The target is DNA ligase (ATP).

Target sequence: MTHTCFVCGWSEPRGSRPFFAALLLGIPDEQGELRYVGRVASGFTDAQLGLVWKQLQALKSRTSPLAVIPETKERAHWVKPKLAVRVQFSGWMKDGRLRRPVFEGLEIDARRERAHKERSAIAADATRRD

Starting minibinder sequence: SEELRRRFLEYESRFKEAIAADDADAAEEAFAKLLKVAEKSDDYRLINAFFRYSNEHERFLKEYRKRKAQ

Modelled complex:
Amino acid sequence: MTHTCFVCGWSEPRGSRPFFAALLLGIPDEQGELRYVGRVASGFTDAQLGLVWKQLQALKSRTSPLAVIPETKERAHWVKPKLAVRVQFSGWMKDGRLRRPVFEGLEIDARRERAHKERSAIAADATRRD
Amino acid sequence: SEELRRRFLEYESRFKEAIAADDADAAEEAFAKLLKVAEKSDDYRLINAFFRYSNEHERFLKEYRKRKAQ
């Protein structure tokens, strides 16, 4: 199964892993609020980690974009939710989190789609699909 | 930029040819050039293409080392 998620933050790395341990993921609910759906830590090569981390540095935020801030073992660093990623996962957990998410890549249309939706929300109701 | 895209296509071709030839040194050289182009780009299509090649390169090296060890 595949889903598009917004990157809402990253967790501090442990051990020898550079840049980040995981991306903290959110999906808009019916009200447009970002619901936490878990963290993705696998599916990154070293080169991918560096490029994703570089994208996140322009998006740093002091506050979480998530409706409910999750408990994390590592320190979380929040970002503006403008970067979207595709993840592969095994199914939905009972609490609505992604089961075993694996990073697949950046989502091309999510940034343009989000900006377009915001403008359309001023003028008319908008319909969304991932 | 259009120049970055042109360079990416050239290095992409070299990378694919190196993989097909089972040439790990040539593949590494082409991959390093793909990475440099991706680092300068803000085009997510190009960056995602690079991500696919990064996965492919890692798989290739893993299988290449298995063949050389056996």

All structures and binding outcomes here are model predictions, so experiments might tell a different story.

## Trial 1: I47V

The binder's Ile47, on helix 3, only grazes target Gln55 and Leu106. Would I47V make the starting design a poorer binder?

Result: Yes, a far poorer one in the prediction. No reliable complex emerges, which such light contacts do not explain. The starting sequence remains the working design.

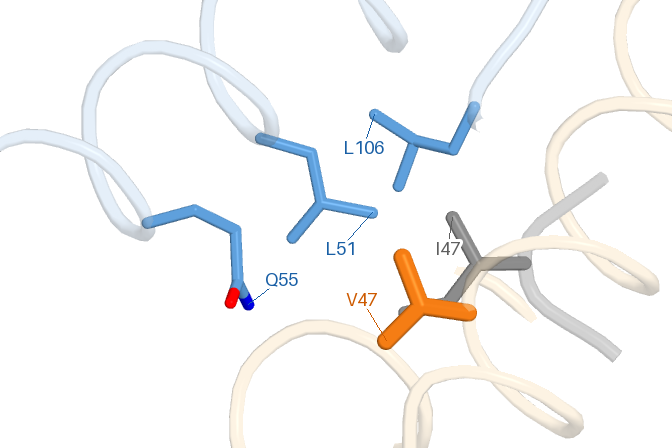
I47V near target Leu51, Gln55 and Leu106, with the old side chain gray, the new one orange and target residues blue. Dashes in these pictures mark polar contacts in a single prediction; the description keeps to bonds found in a majority of the models.

## Trial 2: F51I

The binder's Phe51, on helix 3, nestles against target Gln48, Leu51, Val52, Phe103 and Leu106, and its backbone hydrogen-bonds to that glutamine. Could F51I boost binding?

Result: No, it is predicted to reduce binding, so Phe51 stays. Isoleucine keeps the hydrogen bond but loses target Leu51 and Val52, while binder Glu39 and Tyr44 also lose some packing. The smaller side chain probably covers this hydrophobic patch less fully.

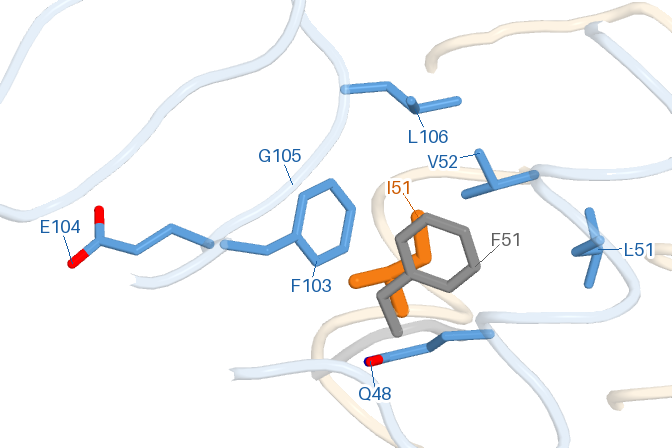
F51I among target Gln48, Leu51, Val52, Phe103 and Leu106.

## Trial 3: E39Q

On helix 2, binder Glu39 rests against target Leu51 and hydrogen-bonds through its backbone to target Lys54. What does E39Q do to binding?

Result: It leaves predicted binding about unchanged and is not kept. Glutamine makes the same contacts, suggesting that the negative charge matters little.

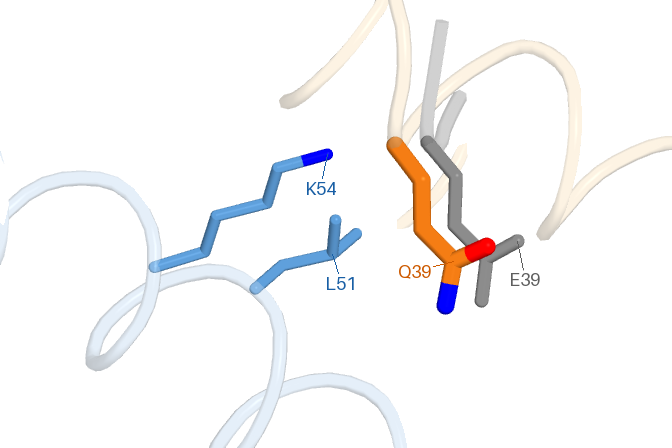
E39Q beside target Leu51 and Lys54.

## Trial 4: A38Y and F51K

Binder Ala38, on helix 2, brushes target Leu51, while binder Phe51 covers the hydrophobic patch. Does A38Y with F51K improve binding?

Result: No, the model predicts a large regression, with no convincing bound arrangement. Burying lysine's charge is a plausible cause, though the bulky tyrosine could also interfere.

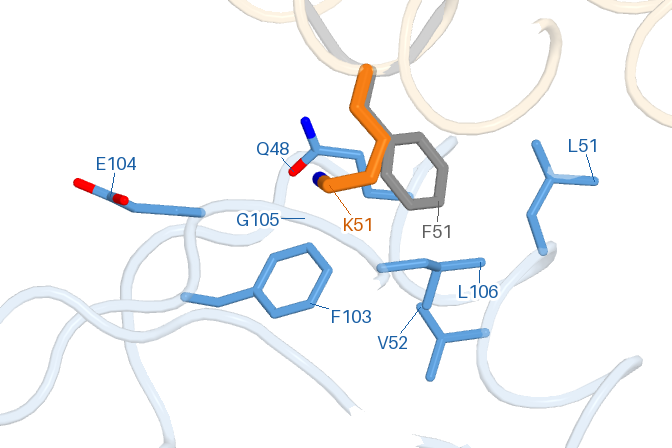
F51K overlaid on the earlier pose, near target Leu51, Val52, Phe103 and Leu106.

## Trial 5: A38E, E39I and E58D

Binder Ala38 and Glu39 lie by target Leu51, with Glu39 also bonding to target Lys54. Binder Glu58, on helix 3, skims target Thr45. What is the verdict on A38E, E39I and E58D together?

Result: Strongly detrimental to predicted binding. The model cannot place the binder with confidence, and the three mutations' effects cannot be separated.

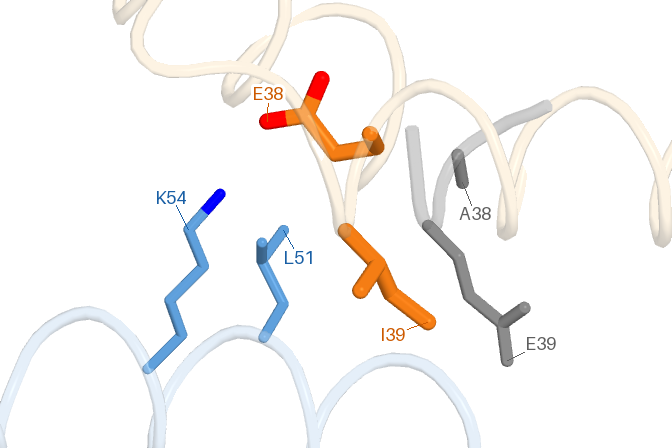
E39I and A38E beside target Leu51 and Lys54.

## Trial 6: S54N

Binder Ser54, on helix 3, hydrogen-bonds to target Thr45. Is the S54N variant a stronger or weaker binder than the working design?

Result: Much weaker, by prediction, and without a dependable pose. Asparagine can also form hydrogen bonds, but it may be too large for the space that serine occupies.

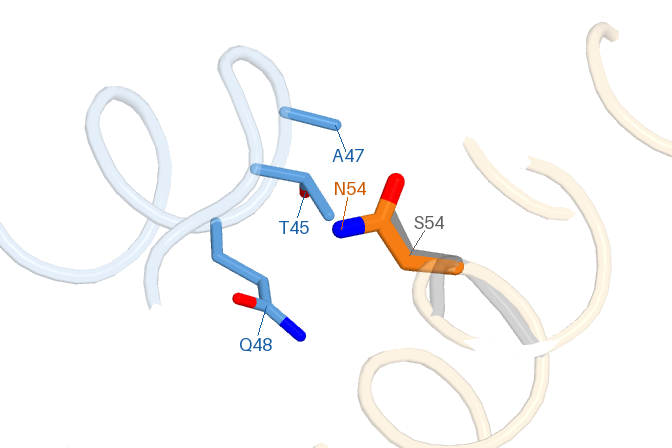
S54N overlaid on the earlier pose, near target Thr45, Ala47 and Gln48.

## Trial 7: F51M, N55Q and E58Y

Along binder helix 3, Phe51 covers the hydrophobic patch, Asn55 hydrogen-bonds to target Gln48, and Glu58 just reaches target Thr45. Suppose F51M, N55Q and E58Y are all present. Would binding suffer?

Result: Yes, severely, according to the model, which finds no trustworthy complex. Losing the ring at 51 or lengthening the amide at 55 could disturb the fit around target Gln48, but neither is tested alone.

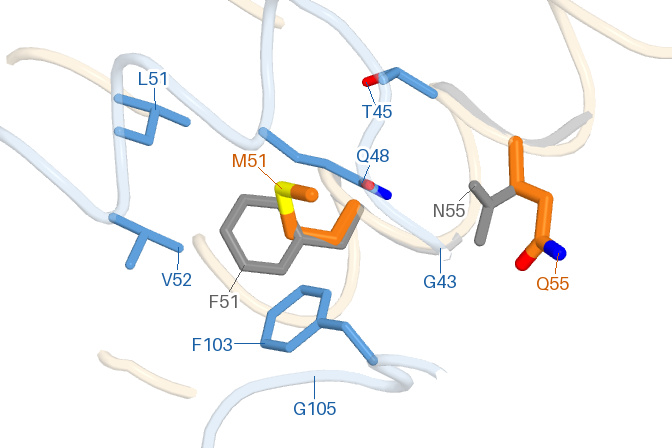
F51M and N55Q overlaid on the earlier pose, near target Thr45, Gln48, Leu51 and Phe103.

## Trial 8: Y44L

Binder Tyr44, on helix 3, hydrogen-bonds to target Gln55 and Arg111 and leans on target Leu83, Leu106, Ile108 and Arg111. Could Y44L strengthen binding?

Result: Yes, it is predicted to boost binding, and Y44L enters the working design. Leucine retains only the Leu83 contact, while binder Ile47 now presses on target Leu106. A smaller side chain may let the helix settle better, outweighing the lost interactions.

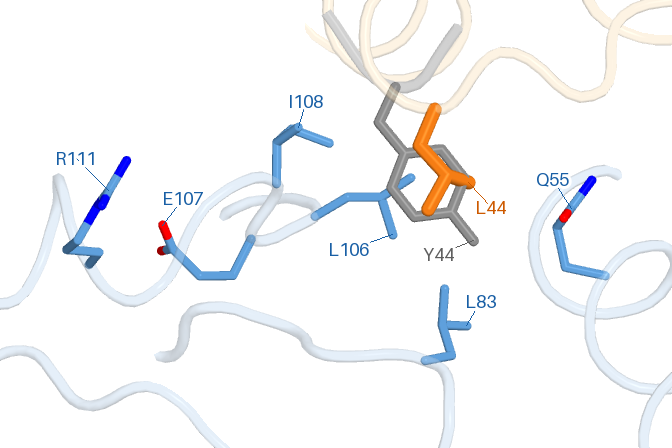
Y44L among target Gln55, Leu83, Leu106, Ile108 and Arg111.

## Trial 9: N48Q and F51I

Binder Asn48, on helix 3, touches target Leu106 and hydrogen-bonds to its backbone. A turn away, binder Phe51 sits on the hydrophobic patch. What do N48Q and F51I do together?

Result: They enhance predicted binding, and both carry forward. Binder Gln48 keeps the Leu106 interactions and also reaches target Ile108. Binder Ile51 contacts target Gln48, Phe103 and Leu106, without the earlier backbone bond. Elsewhere, binder Leu35 meets target Ala47, and binder Ser54 switches its hydrogen bond from target Thr45 to target Gln48.

F51I alone is unfavorable in trial 2, so the longer glutamine may compensate for it, or Leu44 may change what fits.

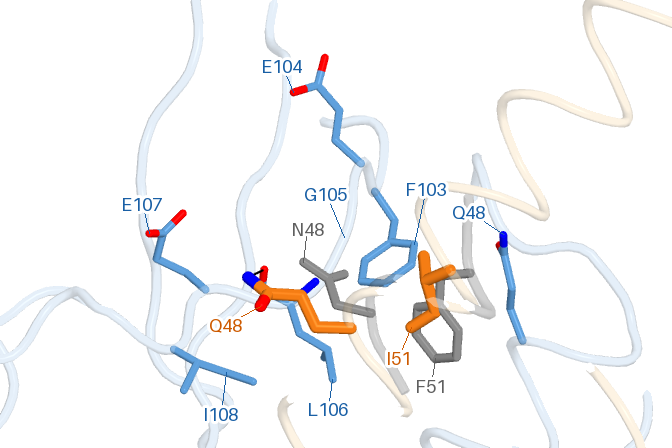
F51I and N48Q near target Gln48, Phe103, Leu106 and Ile108.

## Trial 10: I51L

Binder Ile51 now lies against target Gln48, Phe103 and Leu106. Is I51L an improvement?

Result: No, it is a large predicted regression, leaving no credible pose. Leucine matches isoleucine in size and is similarly hydrophobic, so where the side chain branches probably matters.

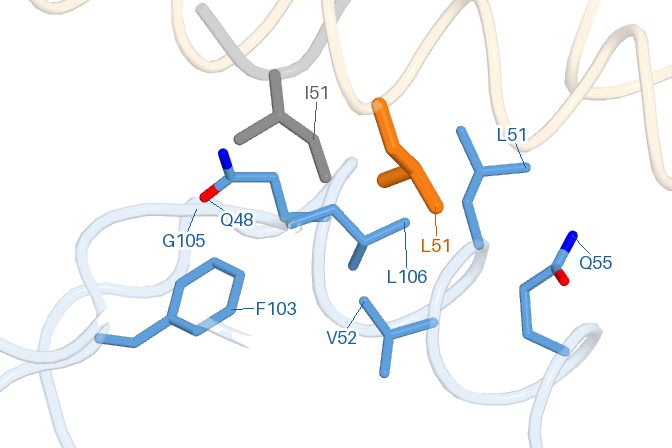
I51L among target Gln48, Leu51, Phe103 and Leu106.

## Trial 11: D42Y, R45Y and Q48V

In a binder loop, Asp42 lightly touches target Lys54 and Gln55. On helix 3, binder Arg45 and Gln48 both contact target Ile108, and the glutamine bonds to the backbone of target Leu106. What is the verdict on D42Y, R45Y and Q48V?

Result: Detrimental in the model, so none is kept. Binder Tyr42 meets target Lys54, Tyr45 reaches target Ile108, Glu113 and His116, and binder Arg52 gains a salt bridge to Glu113. Binder Val48 still touches target Leu106, but its side chain cannot hydrogen-bond, a loss that may outweigh those gains.

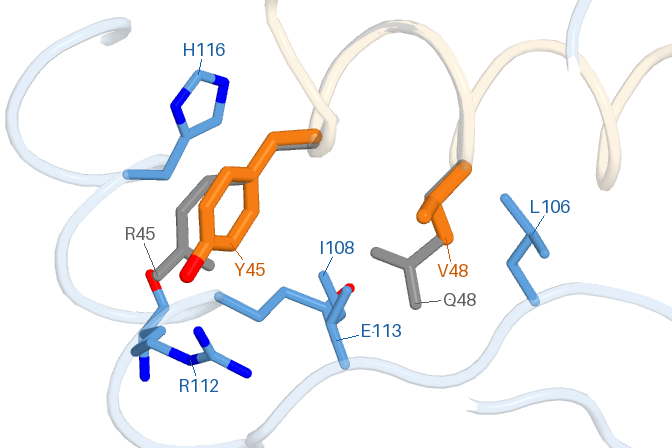
R45Y and Q48V near target Leu106, Ile108, Glu113 and His116, with the old binder overlaid on the new pose.

## Trial 12: L35N, F50V and N55S

Binder Leu35 (helix 2) and Phe50 (helix 3) both rest on target Ala47, and Phe50 also on target Leu51. Binder Asn55 hydrogen-bonds to target Gln48 and the backbone of target Glu104. Do L35N, F50V and N55S make a stronger or weaker binder?

Result: A much stronger one, by prediction, and all three join the working design. Asn35 and Val50 make only glancing contact, and Ser55 keeps just the bond to target Gln48. However, binder Phe31 now reaches target Ala47, while binder Ile51 gains packing on target Leu51 and a backbone bond to target Gln48. Trimming bulk may let the helices seat better, though no single mutation can take the credit.

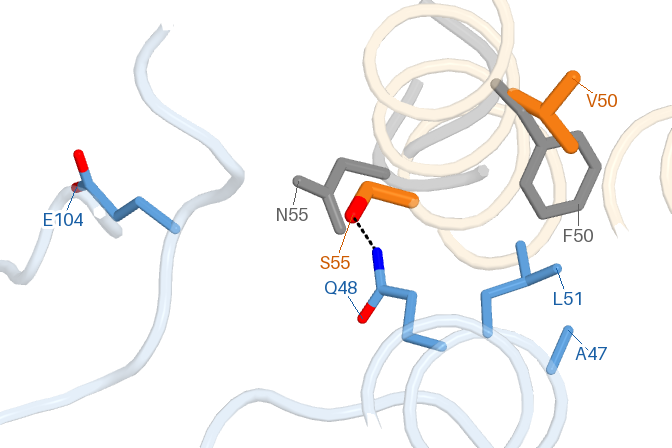
N55S and F50V near target Ala47, Gln48, Leu51 and Glu104.

## Trial 13: N35H, I47R and Q48S

Binder Asn35 grazes target Ala47 and Leu51, and binder Ile47 grazes target Gln55 and Leu106. Binder Gln48 holds target Leu106 and Ile108. Would N35H, I47R and Q48S make a poorer binder?

Result: Yes, far poorer in the model, with no well-defined complex. Serine may be too short for the bond to Leu106, and arginine brings charge near a hydrophobic surface, but the cause is not isolated.

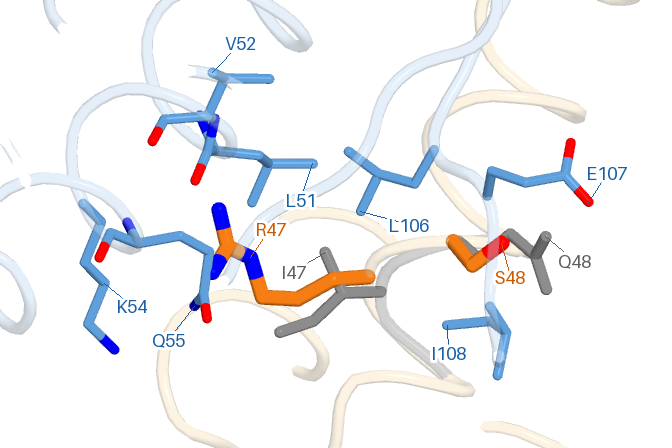
Q48S and I47R overlaid on the earlier pose, near target Leu51, Gln55, Leu106 and Ile108.

## Trial 14: S54Q

In the working design, binder Ser54 again hydrogen-bonds to target Thr45 and sits against target Gln48. Could S54Q boost binding?

Result: No, it is expected to reduce binding sharply, and the binder's placement becomes uncertain. Together with S54N, this suggests there is too little room for an amide side chain.

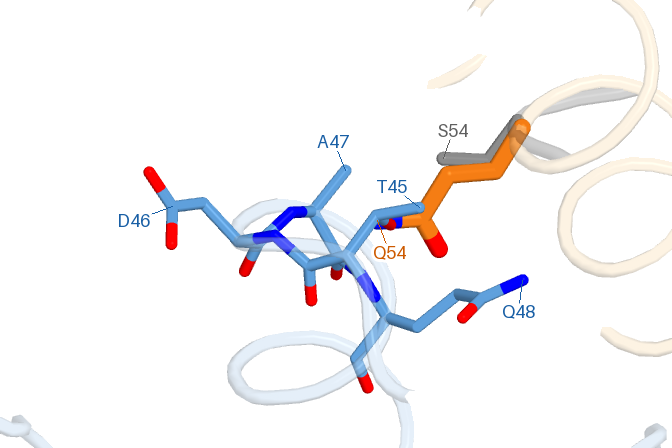
S54Q overlaid on the earlier pose, near target Thr45, Asp46, Ala47 and Gln48.

## Trial 15: L44I, R45E and E58M

Binder Leu44 now contacts target Gln55, and binder Glu58 contacts target Thr45. Binder Arg45 lies on target Ile108 and forms a salt bridge with target Asp109. How do L44I, R45E and E58M affect binding?

Result: They greatly impair predicted binding. Ile44 scarcely reaches Gln55, Met58 stays on Thr45, and Glu45 pairs with target Arg112. The binder shifts, its Gln48 losing the bond to target Leu106 and its Ile51 losing target Phe103. The new salt bridge apparently cannot make up for these central contacts.

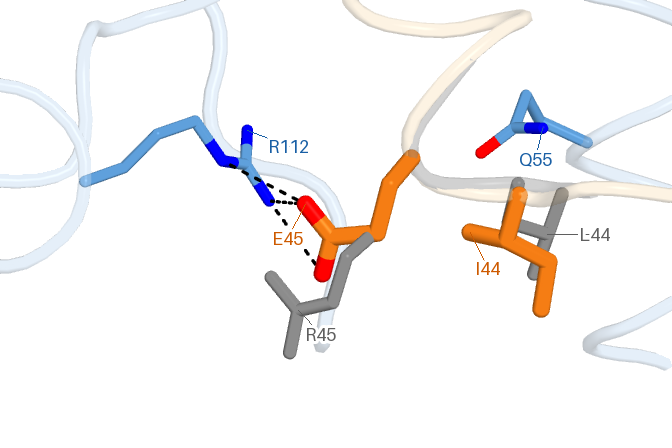
R45E and L44I near target Gln55 and Arg112, with the old binder overlaid on the new pose.

## Trial 16: V50A, S55L and E58K

The binder's Val50 brushes target Leu51, its Ser55 bonds to target Gln48, and its Glu58 touches target Thr45. Do V50A, S55L and E58K amount to an improvement?

Result: No, they give a steep predicted decline and no reliable pose. Leucine cannot replace serine's side-chain hydrogen bond, which may contribute alongside the other mutations.

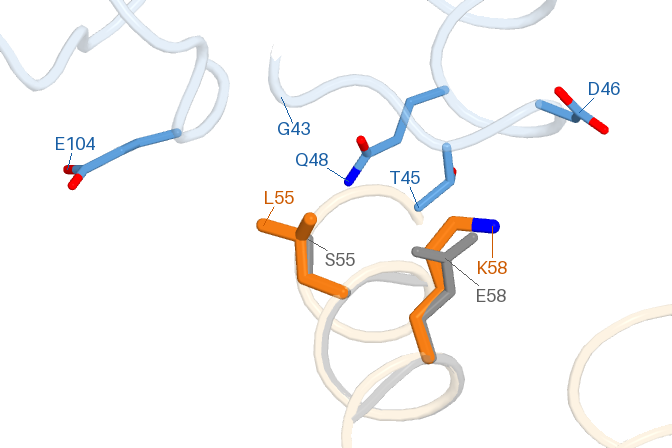
S55L and E58K overlaid on the earlier pose, near target Thr45, Gln48 and Glu104.

## Trial 17: F31L and N35H

On binder helix 2, Phe31 rests on target Ala47, while Asn35 skims target Ala47 and Leu51. What is the verdict on F31L with N35H?

Result: Strongly detrimental, as computed. His35 packs against both target residues, but Leu31 makes no lasting contact, and binder Ser54 loses its bond to target Thr45. Leucine may be too short, or histidine may prop the surfaces apart.

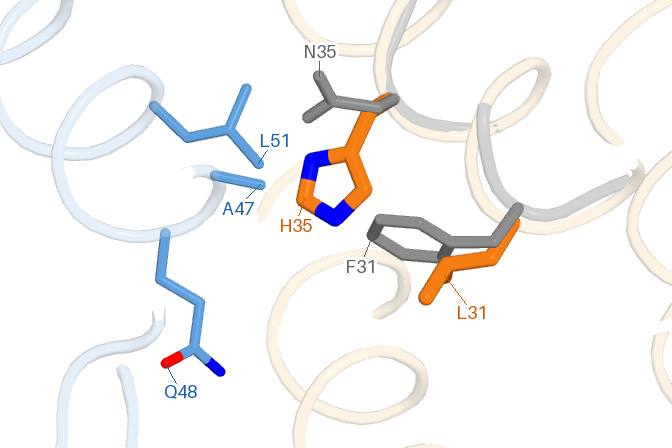
N35H and F31L near target Ala47, Gln48 and Leu51.

## Trial 18: E39F

Binder Glu39 now engages the target through a backbone hydrogen bond to Lys54. Is the E39F variant stronger or weaker than the working design?

Result: Far weaker in the prediction, with no convincing complex. A backbone contact does not explain this, but since glutamine is tolerated in trial 3, the ring's bulk or hydrophobicity seems a likelier cause than the lost charge.

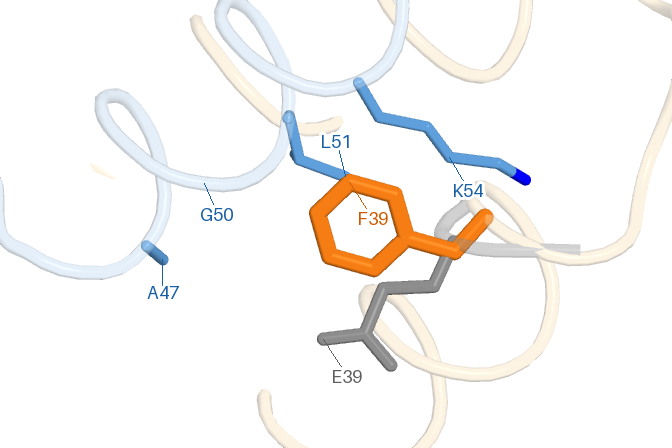
E39F overlaid on the earlier pose, near target Ala47, Gly50, Leu51 and Lys54.

## What this target wants

The best design comes from trial 12. It carries L35N, Y44L, N48Q, F50V, F51I and N55S, and is predicted to bind far better than the start, with a confidently modelled interface.

Final sequence: SEELRRRFLEYESRFKEAIAADDADAAEEAFAKLNKVAEKSDDLRLIQAVIRYSSEHERFLKEYRKRKAQ

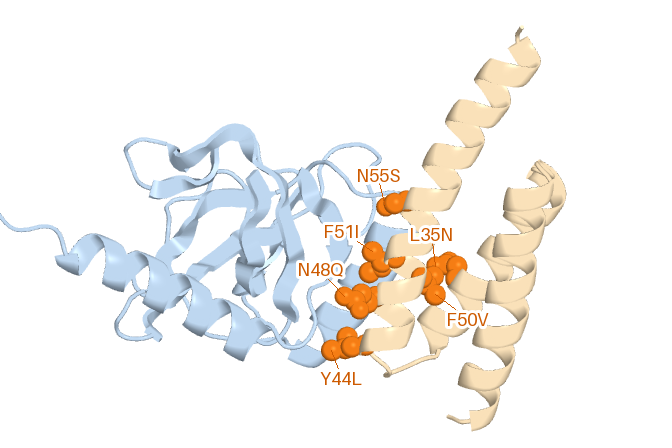
The final complex, with the target pale blue, the binder pale orange and side chains that differ from the start as orange spheres.

The predictions favor an interface carried by binder helix 3. At position 51, they favor a hydrophobic side chain shaped to fit target Leu51, Phe103 and Leu106: phenylalanine beats isoleucine in the starting context, and isoleucine later far outperforms leucine. At 48, they favor an amide that bonds to the backbone of target Leu106. Small polar serines at 54 and 55 suit target Thr45 and Gln48.

Around that center, leucine is preferred to tyrosine at binder position 44. The best design also keeps its Arg45 paired with target Asp109, its Phe31 on target Ala47, and a polar residue at 39 whose backbone bonds to target Lys54.

The predictions argue against enlarging binder Ser54, shortening Ile47 or putting phenylalanine at 39. Combinations that place a charge at 51 or remove the amide at 48 also fare poorly. Extra contacts alone do not ensure better predicted binding, and smaller side chains at the rim appear helpful when the central packing and hydrogen bonds stay in place.